The target was a bacterial four helix bundle protein.

Target sequence: MAVVHFYFALPNSTIAQVLGKQVLRSATSVGKHYREACRAKSSADFVSKLEGGLQKLDETGYWLELLQDAEIANADRIKPLAVETNELLSIFVSVVKSVKFPARA

Starting binder sequence: SRMERELEKLKRLYQEAAREFRENGDPESLRRVKAELEKFIKENRGNPELAPKAAAVLAQLLARLSSKNSPSSFSFFFLLFFPAD

Structure prediction before any mutation:
Amino acid sequence: MAVVHFYFALPNSTIAQVLGKQVLRSATSVGKHYREACRAKSSADFVSKLEGGLQKLDETGYWLELLQDAEIANADRIKPLAVETNELLSIFVSVVKSVKFPARA
Amino acid sequence: SRMERELEKLKRLYQEAAREFRENGDPESLRRVKAELEKFIKENRGNPELAPKAAAVLAQLLARLSSKNSPSSFSFFFLLFFPAD
């Protein structure tokens, strides 16, 4: 389920809207950083863009935890997104390491 | 150059493997391309252009493996990461 559909399923309460917008913003920003990394002009540019995405992934996980802890979104809706967020965080870490540690640099 | 052609070959293999995974659910072709991409990145990590490009393809590949091909668990990142070539 796309994060956009997750957002639209949230209650209209002020707390749900504030936290939901944070999830939407941070999650879509991950995709933006990844697309920018795909267009990187150098290894340094790639790392910079992907590390920005890592920060947004960590942020997304945090907002999802708050939505669950506040009982605004049920665990069935949160858990798949949280799992994907953590897996992509691990993926981005692995990919950044493959670029940052050239043996010759 | 030869290394540029090698990367383009790996991109094509990735696209074919991704299609097979999406259609059949069999991850083996993606895993084989993963190994080739990792090798390519290691051999080219001093190349400021080719290593980042290969790493971007690897990130796409790993995201597909993590997401499987289930529409009901429709990945947020599949919508954002996988444009038509």
């Amino acid at each position: 389920m796309a994060v956009v559909h997750f957002y639209f399923a949230l209650p209209n309460s002020t707390i749900a809207q504030v936290l939901g917008k944070q999830v939407l913003r941070s999650a879509t920003s991950v995709g933006k950083h990844y697309r920018e990394a795909c267009r990187a002009k150098s290894s340094a540019d790639f790392v910079s863009k992907l590390e920005g995405g890592l920060q947004k992934l960590d942020e997304t996980g945090y907002w999802l935890e708050l939505l669950q802890d506040a009982e605004i979104a049920n665990a069935d809706r949160i858990k798949p997104l949280a799992v994907e967020t953590n897996e992509l965080l691990s993926i981005f870490v692995s990919v950044v390491k493959s670029v940052k540690f050239p043996a010759r640099a | 150059s030869r290394m540029e052609r090698e990367l383009e070959k790996l991109k094509r293999l990735y696209q074919e493997a991704a299609r097979e995974f999406r259609e059949n659910g069999d991850p083996e072709s993606l895993r084989r391309v993963k190994a080739e991409l990792e090798k390519f990145i290691k051999e080219n990590r001093g190349n400021p252009e080719l290593a980042p490009k290969a790493a971007a393809v690897l990130a796409q590949l790993l995201a597909r493996l993590s997401s499987k091909n289930s529409p009901s668990s429709f990945s947020f990142f599949f919508l954002l990461f996988f444009p038509a070539d």

All structures, and the effect of every sequence change on binding, were predicted computationally rather than measured.

Step 1 made Arg45Ala + Ala51Ile + Ser66Lys in the binder. Arg45 had rested on target Pro102 and Ala103, Ser66 on target Glu87, and Ala51 had no steady partner. Placed in the starting design, the changes left predicted binding about where it was, and were not kept. Ile51 reached target Val99 and Lys66 added Ile91, but binder Phe77 lost target Val30 and Leu57, so gains and losses may have cancelled.

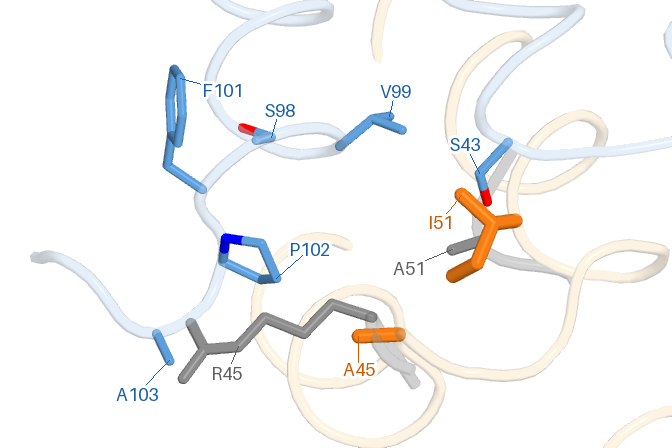
Arg45Ala and Ala51Ile near target Val99, Pro102 and Ala103, with old side chains gray, new ones orange and target residues blue. Only one of the repeated predictions is pictured each time, with dashes for its possible hydrogen bonds; the text follows the consensus of the predictions, so the two can differ.

Step 2 made Arg45Val + Phe74His, replacing the arginine on target Pro102 and Ala103 and a loop phenylalanine without steady target contact. The variant was expected to bind far less tightly than the running best. It could not be placed reliably on the target, leaving the cause unresolved.

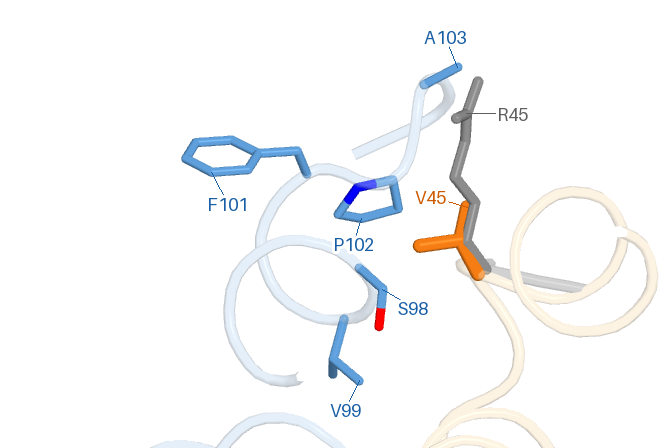
Arg45Val near target Pro102 and Ala103, with the variant laid onto the earlier pose.

Step 3 made Ala56Gly + Phe76Leu + Phe81His. The Ala56 backbone had hydrogen-bonded to target Tyr34; Phe76 had touched target Val3 and Ala27 and bonded through its backbone to Glu84; Phe81 had covered target Gly31, Tyr34 and Phe92. The variant was predicted to bind less strongly than the running best, and had no dependable pose. A helix-loosening glycine, a lost ring and a more polar ring could each have contributed.

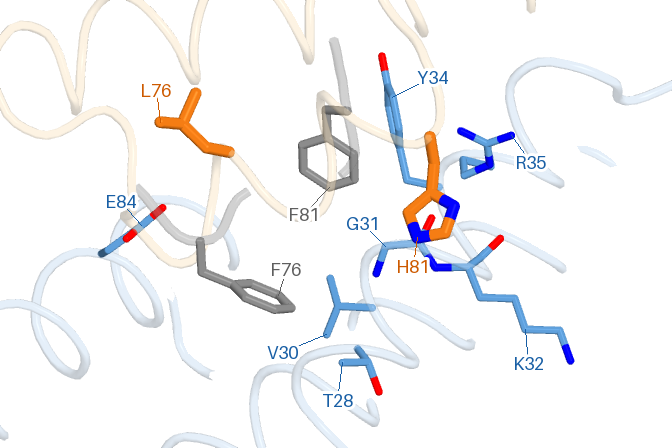
Phe76Leu and Phe81His near target Gly31, Tyr34 and Glu84, with the variant laid onto the earlier pose.

Step 4 made Ala59Leu + Phe74Gly. Ala59, in the binder's third helix, had touched only target Tyr34, and Phe74 nothing consistently. With these in place, the modelled binder plausibly bound far better, and it became the running best. Leu59 reached target Tyr34, Leu50, Phe92 and Val95, suggesting that it filled a hydrophobic pocket too deep for alanine. Gly74 made no steady contact but may have let the loop settle.

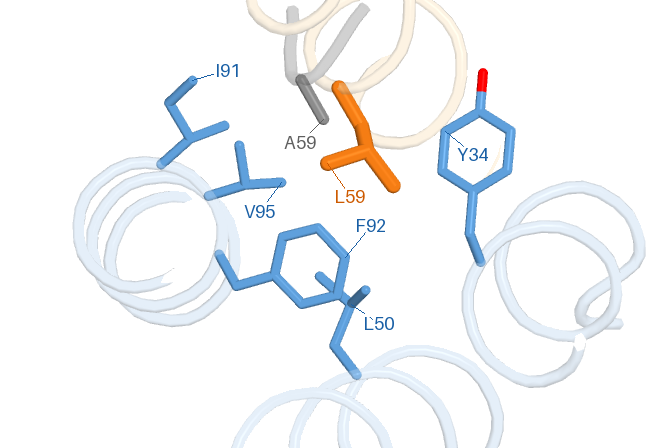
Ala59Leu among target Tyr34, Leu50, Phe92 and Val95.

Step 5 made Lys42Trp + Phe81Tyr. Lys42 had grazed target Pro102 and Ala103, while Phe81 lay against target Val30, Gly31, Tyr34, Leu88 and Phe92. Engagement was predicted to be greatly impaired. The pose moved: Trp42 settled on the two residues lysine had grazed, but Tyr81 merely brushed target Met1, and binder Phe76 lost target Val3 and Ala27. The added hydroxyl may have been poorly suited to the largely nonpolar site.

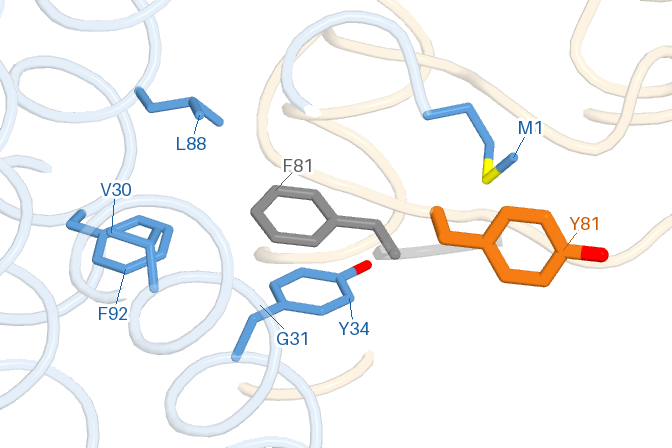
Phe81Tyr with target Met1, Val30, Tyr34, Leu88 and Phe92.

Step 6 made Leu59Phe + Leu62Arg + Leu80Lys. Leu59 had occupied its pocket, Leu62 had touched target Ile91, and Leu80 target Thr28. Calculations indicated that the changes strongly disfavored complex formation, and no reliable pose emerged. Two charges in place of leucines and a rigid ring in the pocket were all plausible liabilities.

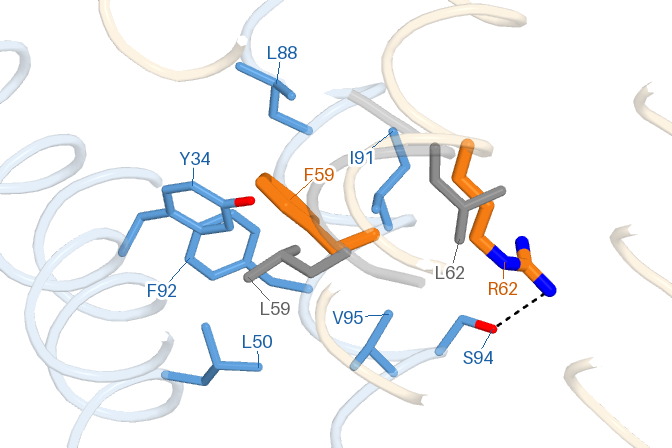
Leu59Phe and Leu62Arg near target Tyr34, Ile91, Phe92 and Val95.

Step 7 made Arg45Lys + Leu58Tyr. Arg45 had lain on target Phe101 and Pro102, and Leu58 on target Val95. In the running best, the pair shifted predicted binding unfavorably. Lys45 kept only Pro102, Tyr58 gained no new partner, and binder Pro52 and Gln60 lost target Phe46 and Tyr34, respectively. The bulkier tyrosine may have nudged the helix out of place.

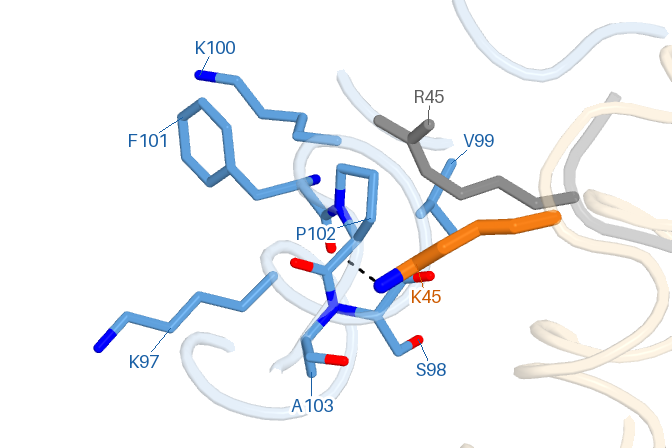
Arg45Lys beside target Phe101 and Pro102.

Step 8 made Phe76Tyr + Phe77Leu in the binder's C-terminal loop. Phe76 had contacted target Ala2, Val3, Phe6, Ala27 and Leu81, with a backbone hydrogen bond to Val3. Phe77 had contacted target Ala27, Val30, Leu57, Glu84, Thr85 and Leu88, and both backbones had bonded to Glu84. The variant was expected to bind much less tightly than the running best. Tyr76 retained only Ala2 and Leu77 only Glu84, and the hydrogen bonds disappeared. The phenylalanine pair appeared to anchor the loop, although the two changes were not separated.

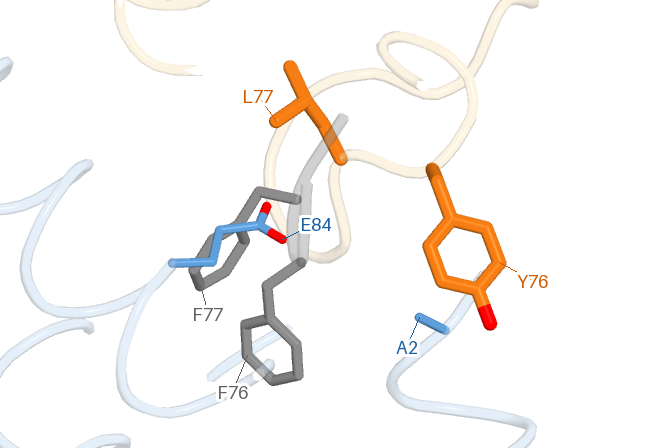
Phe76Tyr and Phe77Leu near target Ala2 and Glu84, with the old binder laid onto the new pose.

Step 9 made Ser66Leu + Phe81Leu. Ser66 had only skimmed target Glu87 and Ile91, whereas Phe81 had spanned target Val30, Gly31, Tyr34, Leu88 and Phe92. The variant was computed to bind more strongly and became the running best. Leu66 lay across target Glu84, Glu87, Leu88 and Ile91, while Leu81 kept Tyr34 and Leu88. New hydrophobic cover from the helix may have outweighed the smaller footprint at position 81, which remained nonpolar, unlike with histidine or tyrosine.

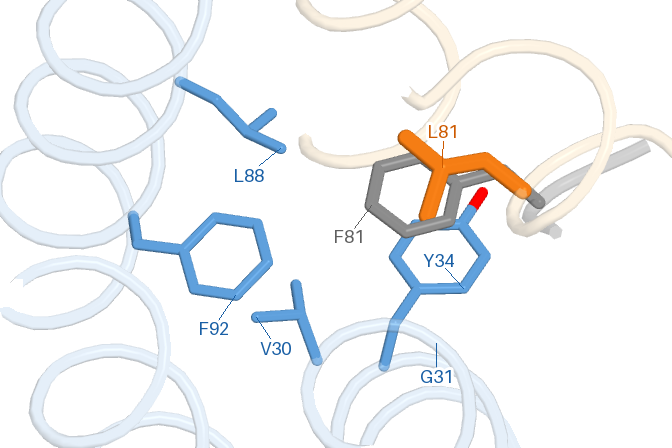
Phe81Leu among target Val30, Gly31, Tyr34, Leu88 and Phe92.

Step 10 made Leu58Met + Gln60Met. Leu58 had touched target Val95, and Gln60 target Tyr34 and Cys38. With both methionines in place, the modelled binder plausibly bound far worse. Met58 hardly reached Val95, Met60 kept only Cys38, and binder Ile41 left target Ser98. These modest losses did not fully explain so large a drop.

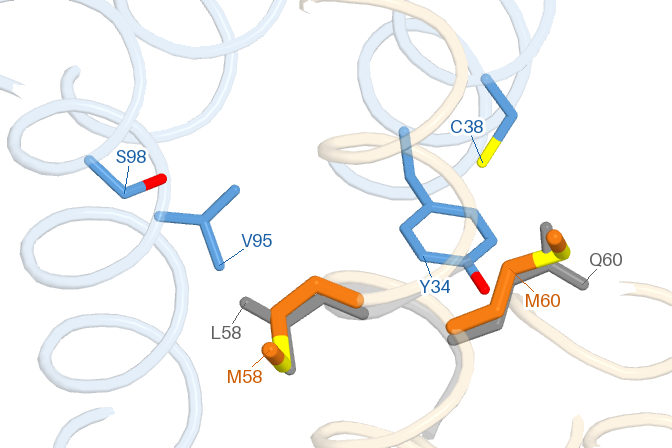
Gln60Met and Leu58Met near target Tyr34, Cys38 and Val95.

Step 11 made Leu59Met + Gln60Ser + Phe82His. Leu59 had filled its pocket, Gln60 had lain on target Tyr34 and Cys38, and Phe82 had brushed Tyr34. Predicted engagement was severely impaired. Met59 kept the pocket contacts and added target Phe46, but Ser60 scarcely reached Tyr34, His82 had no steady partner, and binder Leu80 lost target Val3 and Ala27. As in step 10, reduced cover of Tyr34 may have mattered.

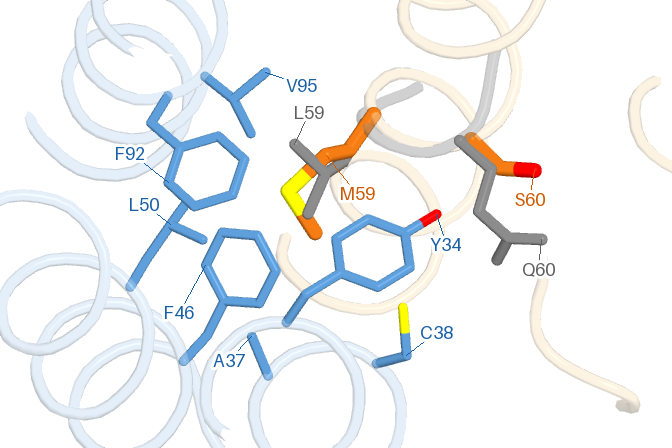
Leu59Met and Gln60Ser near target Tyr34, Cys38, Phe46 and Phe92.

Step 12 made Pro52Ala + Ser67Ala + Leu79Pro. Pro52, early in the third helix, had touched target Ser42, Ser43 and Phe46; the other two had no steady contact. Calculations indicated that the changes favored complex formation, and all three entered the running best. Ala52 kept Ser43 and Phe46, Ala67 stayed clear of the target, and Pro79 grazed target Ala2. Binder Glu49 now hydrogen-bonded to the target Ser43 backbone, and binder Arg45 reached target Arg104. The benefit may have been indirect, since alanine favors helices and proline stiffens loops.

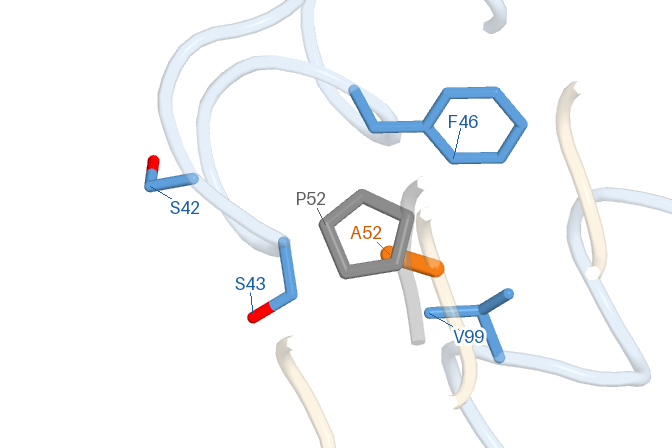
Pro52Ala beside target Ser42, Ser43 and Phe46.

Step 13 made Lys42Ala + Ala63Ser + Ser70Arg. Lys42 had brushed target Ala105 and Ala63 target Ile91, while Ser70 had no steady partner. Placed in the running best, the changes shifted predicted binding unfavorably. Ala42 lost contact, Ser63 made only glancing ones, and Arg70 formed salt bridges with target Glu84 and Glu87. However, the backbone hydrogen bonds from binder Gly74 to target Met1 and binder Phe76 to target Val3 were lost, possibly costing more than the charge pairs returned.

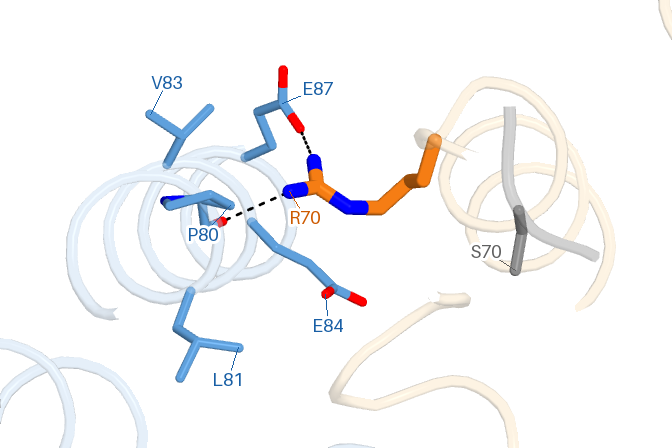
Ser70Arg near target Glu84 and Glu87, with the old binder laid onto the new pose.

Step 14 made Ala52Ile + Leu59Trp. Ala52 had rested on target Ser43 and Phe46, and Leu59 on target Tyr34, Leu50, Phe92 and Val95. The variant was expected to bind far less tightly than the running best. Ile52 added target Ser42, but Trp59 no longer reached Leu50, and binder Glu49 lost its hydrogen bonds to target Ser43. The larger side chains may have propped the helix away from the target.

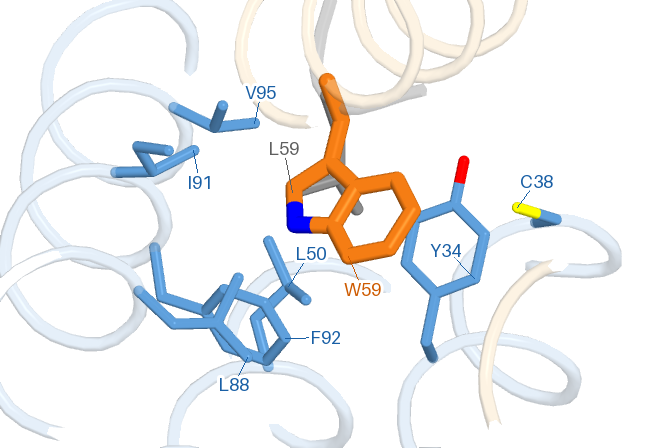
Leu59Trp among target Tyr34, Leu50, Phe92 and Val95.

Step 15 made Arg45Pro + Ala55Gly + Ser70Arg. Arg45 had contacted target Pro102, Arg104 and Ala105, Ala55 target Phe46, and Ser70 nothing steadily. The variant was predicted to bind less strongly than the running best. Pro45 lost Ala105, and Gly55 barely reached Phe46. Arg70 paired with target Glu87, but the loop's backbone bonds to target Met1 and Val3 again vanished, hinting that arginine here disturbed the loop.

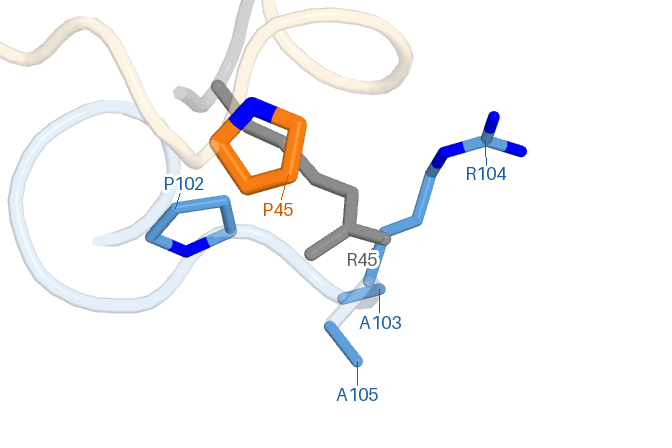
Arg45Pro beside target Pro102, Arg104 and Ala105.

Step 16 made Arg45Asp + Leu59Glu, replacing the arginine along the target's C-terminal tail and the leucine in its hydrophobic pocket. With both acids in place, the modelled binder plausibly bound far worse, and its position was uncertain. Burying a carboxylate among nonpolar side chains was a likely cause, though Asp45 may have contributed.

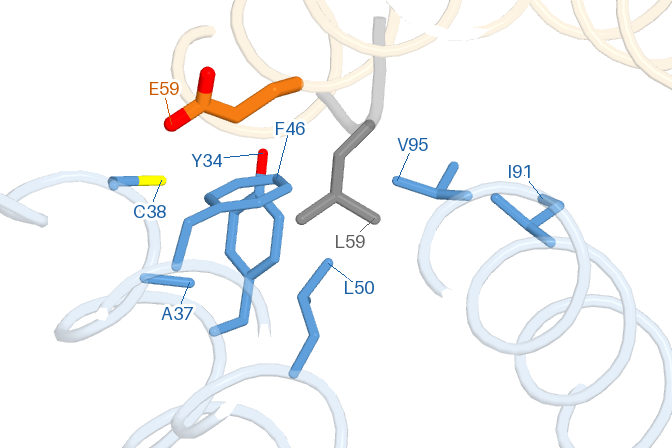
Leu59Glu near target Tyr34, Phe46, Leu50 and Val95.

Step 17 made Glu49Gln + Ala55Lys. Glu49 had touched target Ser42 and hydrogen-bonded to Ser43, and Ala55 had sat on target Phe46. Engagement was predicted to be sharply impaired. Gln49 only grazed Ser43, while Lys55 turned to target Ser98 and Val99, bonding to the Ser98 backbone, and binder Ala52 lost Phe46. Glutamine may have been a poorer hydrogen-bond acceptor, and lysine too long for a close fit.

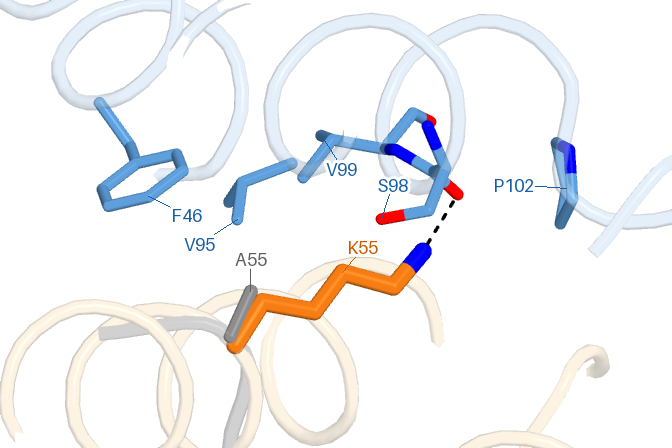
Ala55Lys near target Phe46, Ser98 and Val99.

Step 18 made Glu49Ala + Leu80Phe. Glu49 had engaged target Ser42 and Ser43, and Leu80 target Val3, Ala27 and Thr28. Calculations indicated that the pair disfavored complex formation. Ala49 could not keep the Ser43 hydrogen bonds, Phe80 gained no new partner, and the loop's backbone bonds to target Met1 and Val3 were lost. The interface thus appeared to loosen at both ends.

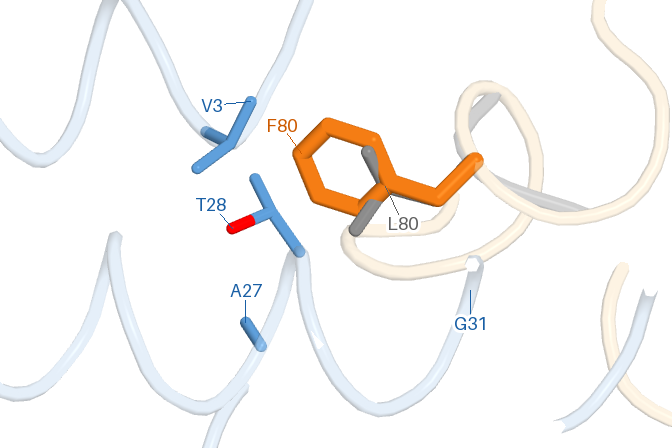
Leu80Phe against target Val3, Ala27 and Thr28.

The best design overall was that of step 12, carrying Pro52Ala + Ala59Leu + Ser66Leu + Ser67Ala + Phe74Gly + Leu79Pro + Phe81Leu. It was predicted to bind far better than the starting design, with a confidently modelled interface.

Final binder sequence: SRMERELEKLKRLYQEAAREFRENGDPESLRRVKAELEKFIKENRGNPELAAKAAAVLLQLLARLLAKNSPSSGSFFFPLLFPAD

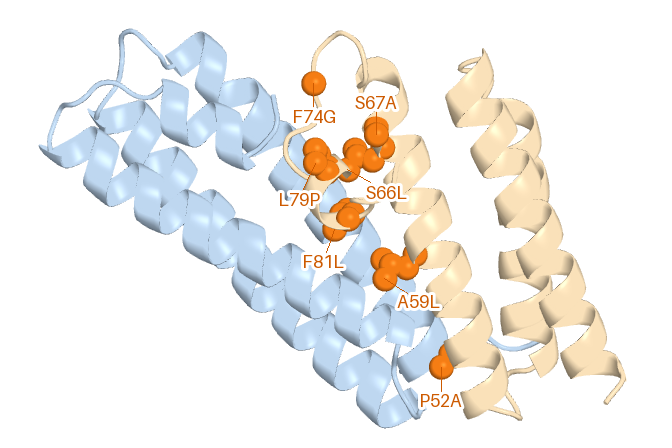
The final complex, with the target pale blue, the binder pale orange and side chains that differ from the start as orange spheres.

The predictions favored a hydrophobic helix face paired with an anchored loop, although no change was tested alone. On the binder's helix, they favored leucine at 59 in the pocket of target Tyr34, Leu50, Phe92 and Val95, leucines at 62 and 66 over target Ile91, and alanines at 52 and 55 against target Phe46. Glu49, bonding to target Ser43, and Gln60, beside target Cys38, appeared worth keeping. In the loop, they favored glycine at 74, phenylalanines at 76 and 77, and nonpolar leucines at 80 and 81, with backbone hydrogen bonds to target Met1, Val3 and Glu84 intact.

The predictions disfavored variants with aromatic rings, methionine or an acid at 59, polar rings at 81, or a replaced phenylalanine pair. Salt bridges from position 70 did not improve predicted binding when the loop's backbone bonds were lost.